# A minibinder against the low molecular weight protein-tyrosine-phosphatase of Streptomyces coelicolor

The binder covered a surface of this phosphatase made largely of loops, with exposed aromatic side chains bordered by charged helical residues. Every structure and binding outcome described here was computed rather than measured.

Target sequence: MTYRVCFVCTGNICRSPMAEAVFRARVEDAGLGHLVEADSAGTGGWHEGEGADPRTEAVLADHGYGLDHAARQFQQSWFSRLDLVVALDAGHLRALRRLAPTERDAAKVRLLRSYDPAVAGGDLDVPDPYYGGRDGFEECLEMVEAASTGLLAAVREQVEGRAA

Starting binder, the first reference: RRFADEGLSNEELLERVAPLFRKPIEYLLESDESEEAKEEFLESLRDSFKNNFPSKEHRELLMRYVEEALQ

Backbone model:
């Protein structure tokens, strides 16, 4: 029915809500909102129920993105309903693949920056901005935006293949 | 700020930064999370500290604090 994408970082208040908001906007701009759903979660549960970090909210708002968010811990049972799980760094990738109940589910986990063609052969992590200042959040947004173009292309290819 | 620890004493650093770990530390100690989950958290912190604290002494101090708190 719909292609479901979940972005995952540690706390689900900084990086993954930002990626969700940017990607959702790109999906809507491409006219794919009826075929693609995006949400986000964290590997840890200590922020469950909280909104996004105010710095994430501010950076998104300043760049014209909307976000309505409550933090959630990623659950093993979610793999069955998700088509793509997008990890923000290598640590998230490893944790999610270990949590996956099968190799098929583990194969759903991809690094966000693997979709950024400009980063080929380089560092695929989105650094955690939590312990730093606003500049780190702006850098996170730039990385997310750059990767979202390639991610949208990959997801479009998948949903068009399903329609065939 | 990415380099917010410039000029801070060890005591000043801990006073500013340690509260940011309270929730995850309490969560990991009280939950049924595995020792592997604690190791994953410590790994992610080490990476985050490298990006945000230029002083190696400060990064080691923060890691020691969190490791001891998770015991």
């Amino acid at each position: 029915m719909t292609y479901r994408v979940c972005f995952v970082c540690t706390g689900n208040i900084c990086r993954s809500p930002m990626a969700e908001a940017v990607f959702r906007a790109r999906v809507e701009d491409a006219g794919l909102g009826h075929l693609v759903e995006a949400d986000s979660a964290g590997t840890g549960g200590w922020h469950e129920g909280e909104g996004a970090d105010p710095r994430t909210e501010a950076v998104l708002a300043d760049h014209g993105y909307g976000l309505d968010h409550a933090a959630r811990q990623f659950q093993q049972s979610w793999f069955s309903r998700l088509d793509l799980v997008v990890a923000l760094d290598a640590g998230h990738l490893r944790a999610l693949r270990r949590l996956a109940p099968t190799e098929r589910d583990a194969a759903k986990v991809r690094l966000l920056r693997s979709y950024d063609p400009a980063v080929a052969g380089g560092d695929l992590d989105v650094p955690d901005p939590y312990y730093g200042g606003r500049d780190g959040f702006e850098e996170c947004l730039e990385m997310v935006e750059a990767a979202s173009t390639g991610l949208l292309a990959a997801v479009r290819e998948q949903v068009e293949g399903r329609a065939a | 700020r990415r380099f917010a620890d410039e000029g801070l004493s060890n005591e000043e650093l801990l006073e500013r930064v340690a509260p940011l770990f309270r929730k995850p530390i309490e969560y990991l100690l009280e939950s049924d999370e595995s020792e592997e989950a604690k190791e994953e958290f410590l790994e992610s912190l080490r990476d985050s500290f490298k990006n945000n604290f230029p002083s190696k002494e400060h990064r080691e101090l923060l890691m020691r604090y969190v490791e001891e708190a998770l015991q």

Each variant was built on, and compared with, the reference, the best design up to that point.

## Arg2Glu/Phe21Leu

Binder Arg2 formed a salt bridge with target Glu139, and Phe21, in binder helix 1, lay against target Tyr131. The pair of edits was predicted to be strongly deleterious. No reliable binding pose emerged, so no contacts could explain the loss or assign it to either edit.

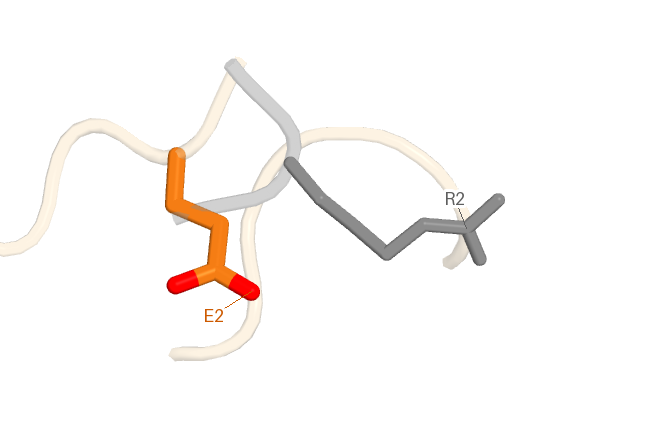
Arg2Glu, with the old side chain in gray and the new in orange; target residues, elsewhere blue, were too distant to draw. Here and below, any dashes link polar atoms that lie close in one sampled model; the discussion ignores those that don't recur across predictions.

## Glu36Gln/Glu40Asp/Ser48Ala

In binder helix 2, Glu36 and Glu40 paired with target Arg98, while binder Ser48 hydrogen-bonded to target Asp128 and touched Tyr131. Predicted binding was greatly reduced, and the binder could not be placed with confidence. Removal of the serine hydroxyl was a plausible cause, though it was not isolated.

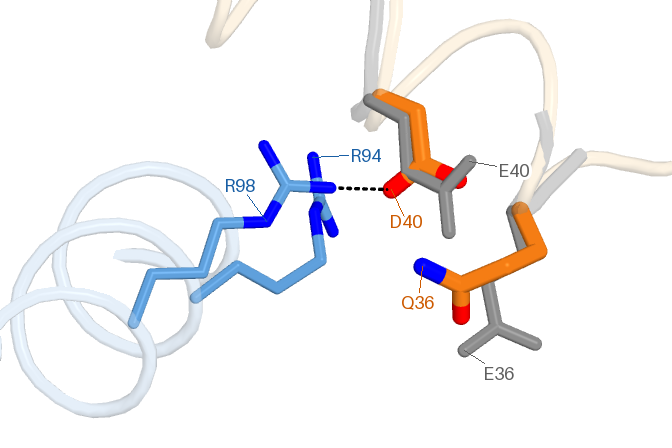
Glu40Asp and Glu36Gln with target Arg94 and Arg98.

## Ser44Asp/Ser48Tyr/Asn51Phe

Along binder helix 2, Ser44 grazed target Thr10, Ser48 met target Asp128 and Tyr131, and Asn51 rested on target Pro127. The variant was computed to be highly unfavorable. Its pose was uncertain, but tyrosine may have been too bulky for the serine's place.

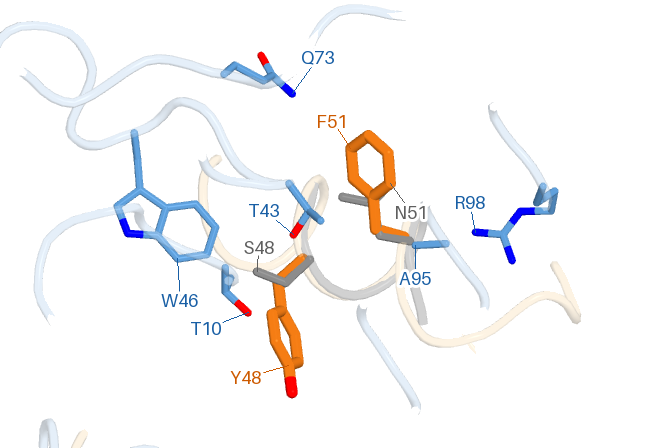
Asn51Phe and Ser48Tyr with target residues including Thr10, Trp46 and Gln73.

## Pro24Ile/Glu40Leu/Glu43Thr

Pro24, in binder helix 1, contacted target Trp46, while binder Glu40 and Glu43 formed salt bridges with target Arg98 and Arg94, respectively. This variant was expected to be a weaker binder and had no dependable pose. Losing two acidic partners of the arginines, or altering the fit against the tryptophan, could have been responsible.

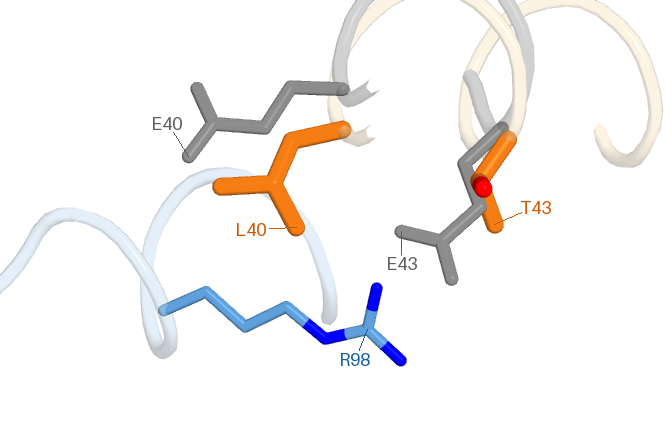
Glu40Leu and Glu43Thr with target Arg98.

## Tyr27Phe/Asn51Tyr

Tyr27, in binder helix 1, covered target Gly45 and Trp46 and hydrogen-bonded to Gln73; binder Asn51 touched target Pro127. Predicted binding was greatly improved, and the variant became the reference.

Binder Phe27 kept the packing without the hydrogen bond. Binder Tyr51 spread across target Pro127, Asp128, Pro129 and Gly136 and hydrogen-bonded to Glu139. Nearby, binder Ser48 gained a bond to the target Asp128 backbone, and binder Asn52 settled against target Gly132. The tyrosine's broad ring and polar tip offered the likeliest explanation, although the edits were made together.

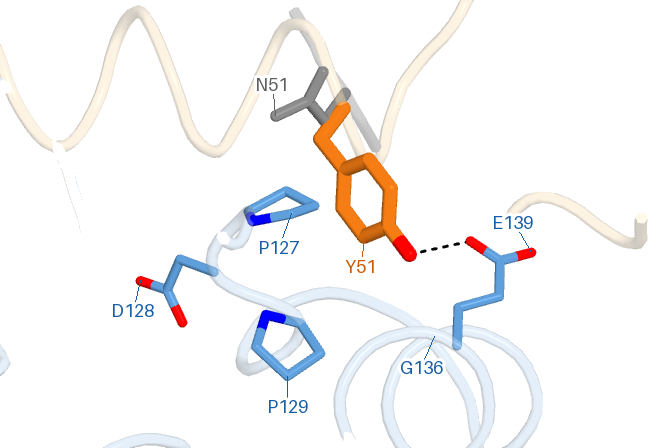
Asn51Tyr with target Pro127, Asp128, Pro129, Gly136 and Glu139.

## Leu20Met/Glu40Asp/Met63Leu

Leu20, in binder helix 1, lay against target Tyr130 and Tyr131. Binder Glu40 touched target Ala95 and paired with Arg98, whereas Met63, in binder helix 3, had no consistent target contact. The combination was predicted to be beneficial and was carried forward as the reference.

Binder Met20 contacted both tyrosines, Asp40 kept the salt bridge but left the alanine, and Leu63 stayed outside the interface. Flexible methionine may have fitted the rings better, but no added contact explained the gain.

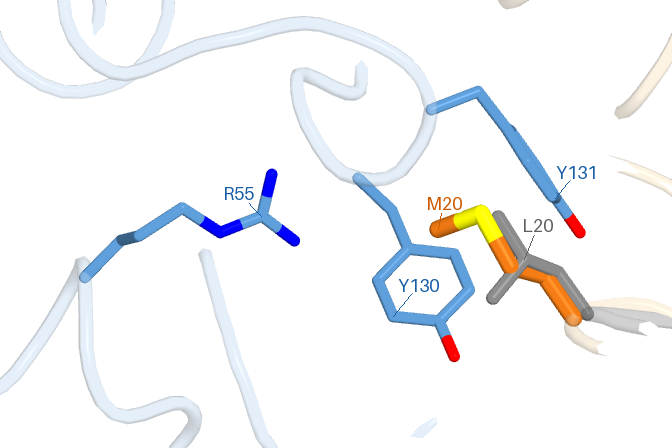
Leu20Met with target Arg55, Tyr130 and Tyr131.

## Val17Phe/Ser48Ala

Val17, in binder helix 1, only brushed target Tyr131; binder Ser48 touched that ring and bonded to the target Asp128 backbone. The edits were computed to be strongly unfavorable, leaving no credible pose. The missing hydroxyl was again a suspect, as was crowding by the phenylalanine.

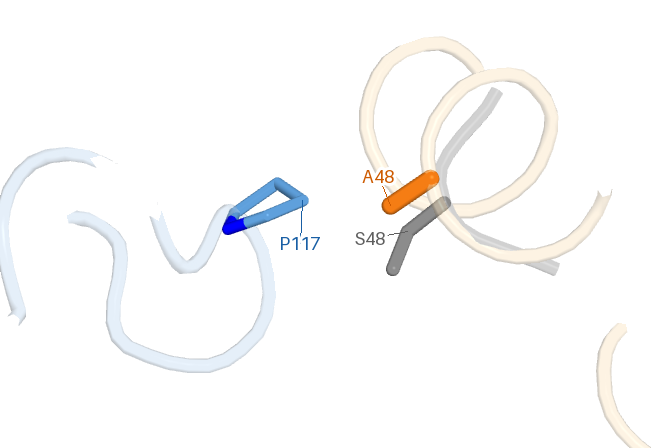
Ser48Ala with target Pro117.

## Lys23Ile/Asn52Ser/Phe53Val

Binder Lys23 lay along target Trp46 and paired with Glu50. Asn52, in binder helix 2, hydrogen-bonded to the backbone of target Asp128 and Gly132, and Phe53, in the following loop, contacted target Tyr131. A much weaker binder was expected, and its placement was unresolved. Isoleucine could not form the salt bridge, and the shorter serine and valine probably reached the target loop less well.

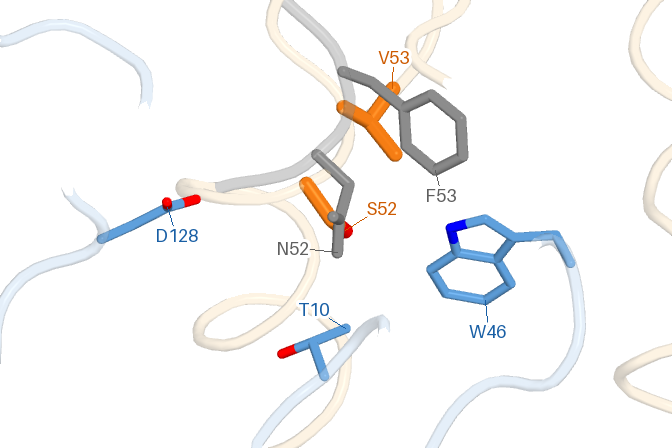
Asn52Ser and Phe53Val with target Thr10, Trp46 and Asp128.

## Met20Leu/Phe21Ile/Ser48Lys

Binder Met20, Phe21 and Ser48 all touched target Tyr131, with the serine also bonding to the target Asp128 backbone. Predicted binding was sharply reduced.

Binder Leu20 and Ile21 retained the packing, and the leucine added a backbone hydrogen bond to target Tyr130. Binder Lys48 formed a salt bridge with target Asp128 and a hydrogen bond to Thr10, but lost the serine's backbone bond and approached the positive target Arg15. Binder Phe3 gained contacts with target Tyr131 through Gly133, while binder Tyr51 lost target Pro129 and Gly136. Repulsion and disturbed packing probably outweighed the new interactions.

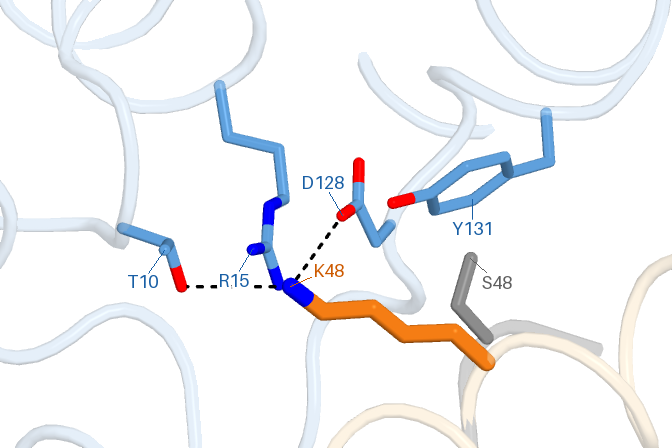
Ser48Lys with target Thr10, Arg15, Asp128 and Tyr131.

## Pro24Ile/Phe49Met/Asn52Trp

Binder Pro24 met target Trp46, binder Phe49 met target Tyr131, and binder Asn52 held the backbone around that tyrosine. These edits were predicted to be severely deleterious, and no trustworthy pose was found. Tryptophan probably could not reproduce the compact amide's hydrogen bonds, though either accompanying edit may have contributed.

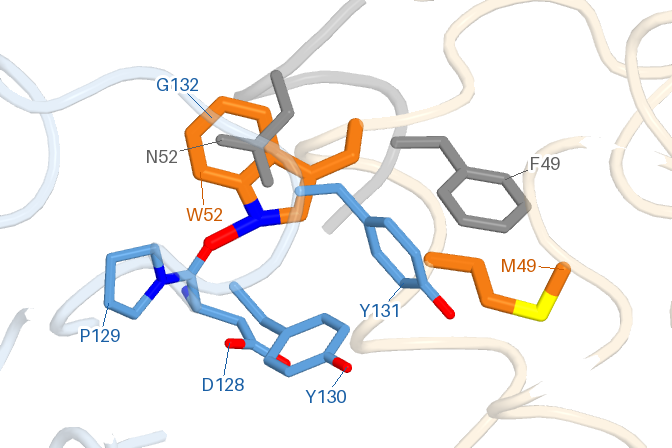
Asn52Trp and Phe49Met with target Asp128 through Gly132.

## Arg2Glu/Met20Lys

In this reference, binder loop residue Arg2 only skimmed target Gly132, Gly133 and Asp135, while binder Met20 rested on target Tyr130 and Tyr131. The variant was expected to be a far weaker binder. Its pose was indeterminate, but placing a charge in the nonpolar contact with the tyrosines seemed the likelier fault.

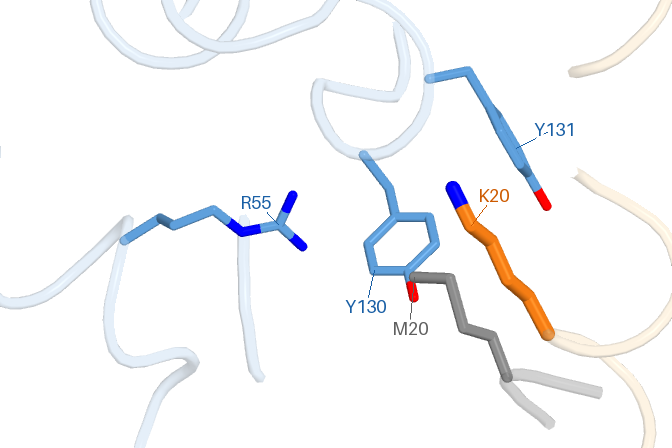
Met20Lys with target Arg55, Tyr130 and Tyr131.

## Leu8Met/Phe21Leu/Glu36Gln

Binder Leu8, in a loop, made no lasting target contact. Binder Phe21 touched target Tyr131, and binder Glu36 lay against target Arg98 in a salt bridge. The variant was computed to be favorable and became the reference.

Binder Met8 remained outside the interface, Leu21 kept the tyrosine contact, and Gln36 still touched the arginine without pairing charges. Binder Val17 now packed against target Tyr131, and binder Ser48 gained a further hydrogen bond to target Asp128. The smaller leucine may have allowed closer seating, but it had also appeared in the unfavorable Arg2Glu/Phe21Leu, so any benefit seemed to depend on context.

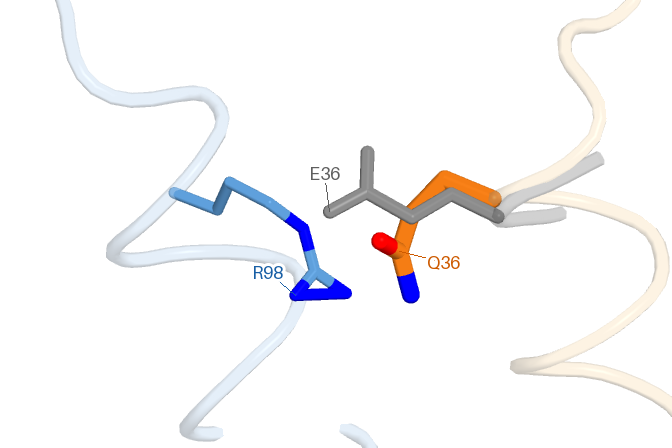
Glu36Gln with target Arg98.

## Arg2Glu/Phe27Tyr/Glu67Lys

Binder Arg2 here paired with target Glu139, binder Phe27 covered target Gly45 and Trp46, and Glu67, in binder helix 3, lacked a stable target contact. Predicted binding was essentially unchanged, and the reference was retained.

Binder Tyr27 regained its hydrogen bond to target Gln73, but binder Glu2 sat near the like-charged target Asp135, and binder Leu28 lost contact with target Trp46. These effects may have been small or may have cancelled.

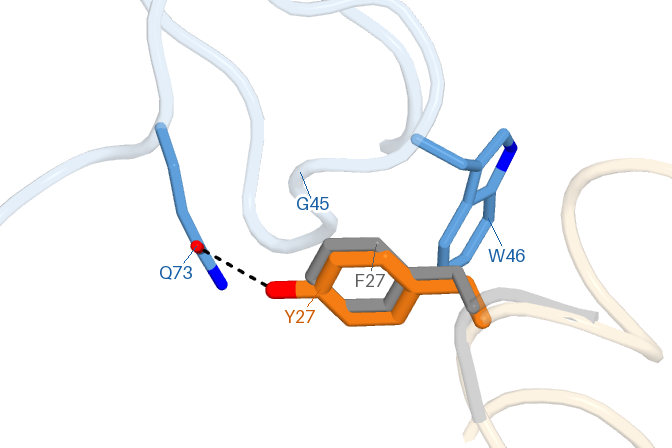
Phe27Tyr with target Gly45, Trp46 and Gln73.

## Phe27Gln/Ser48Ile/Phe53Val

Binder Phe27 lay over target Gly45 and Trp46, binder Ser48 bonded to target Asp128, and binder Phe53 flanked target Tyr131. The set was predicted to be highly deleterious and yielded no convincing pose. Removing rings from both aromatic patches and exchanging the hydroxyl for a branched hydrocarbon could each have contributed.

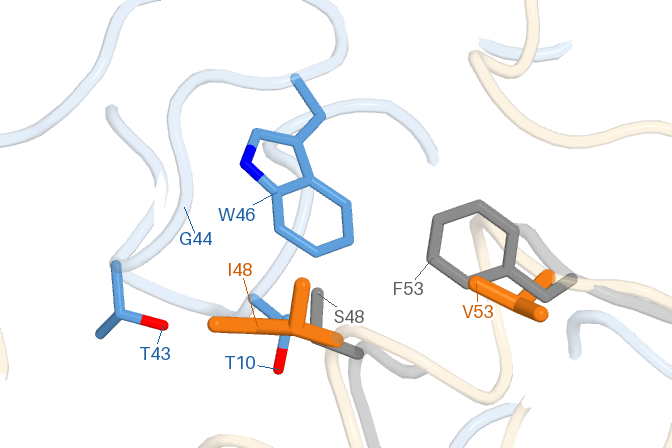
Ser48Ile and Phe53Val with target Thr10, Thr43, Gly44 and Trp46.

## The final design and the target's preferences

The best design came from the Leu8Met/Phe21Leu/Glu36Gln variant, which also carried Tyr27Phe/Asn51Tyr and Leu20Met/Glu40Asp/Met63Leu. It was expected to be a much stronger binder than the starting design, and its interface was confidently predicted.

Final sequence: RRFADEGMSNEELLERVAPMLRKPIEFLLESDESEQAKEDFLESLRDSFKYNFPSKEHRELLLRYVEEALQ

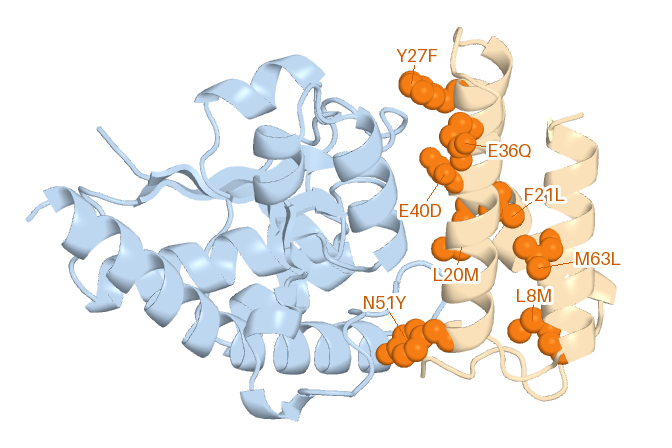
The final complex, with the target in pale blue, the binder in pale orange and side chains differing from the start as orange spheres.

The predictions favored nonpolar packing around two target residues. Tyr131 was surrounded by binder Val17, Met20, Leu21, Leu45, Phe49 and Phe53, and Trp46 by binder Lys23, Pro24, Leu28, Phe41 and an aromatic ring at position 27, either phenylalanine or tyrosine. Along the target's Asp128 loop, they favored small hydrogen-bonding side chains, binder Ser48 and Asn52, beside a broad Tyr51. At the edges, binder Lys23, Asp40 and Glu43 complemented target Glu50, Arg98 and Arg94, respectively, whereas salt bridges from binder positions 2 and 36 appeared dispensable in some combinations.

The predictions disfavored every variant that replaced binder Ser48, Asn52, Pro24 or Phe53, as well as those placing lysine at position 20 or removing both acids at 40 and 43. Because edits always came in groups, these preferences remained inferences about the individual positions.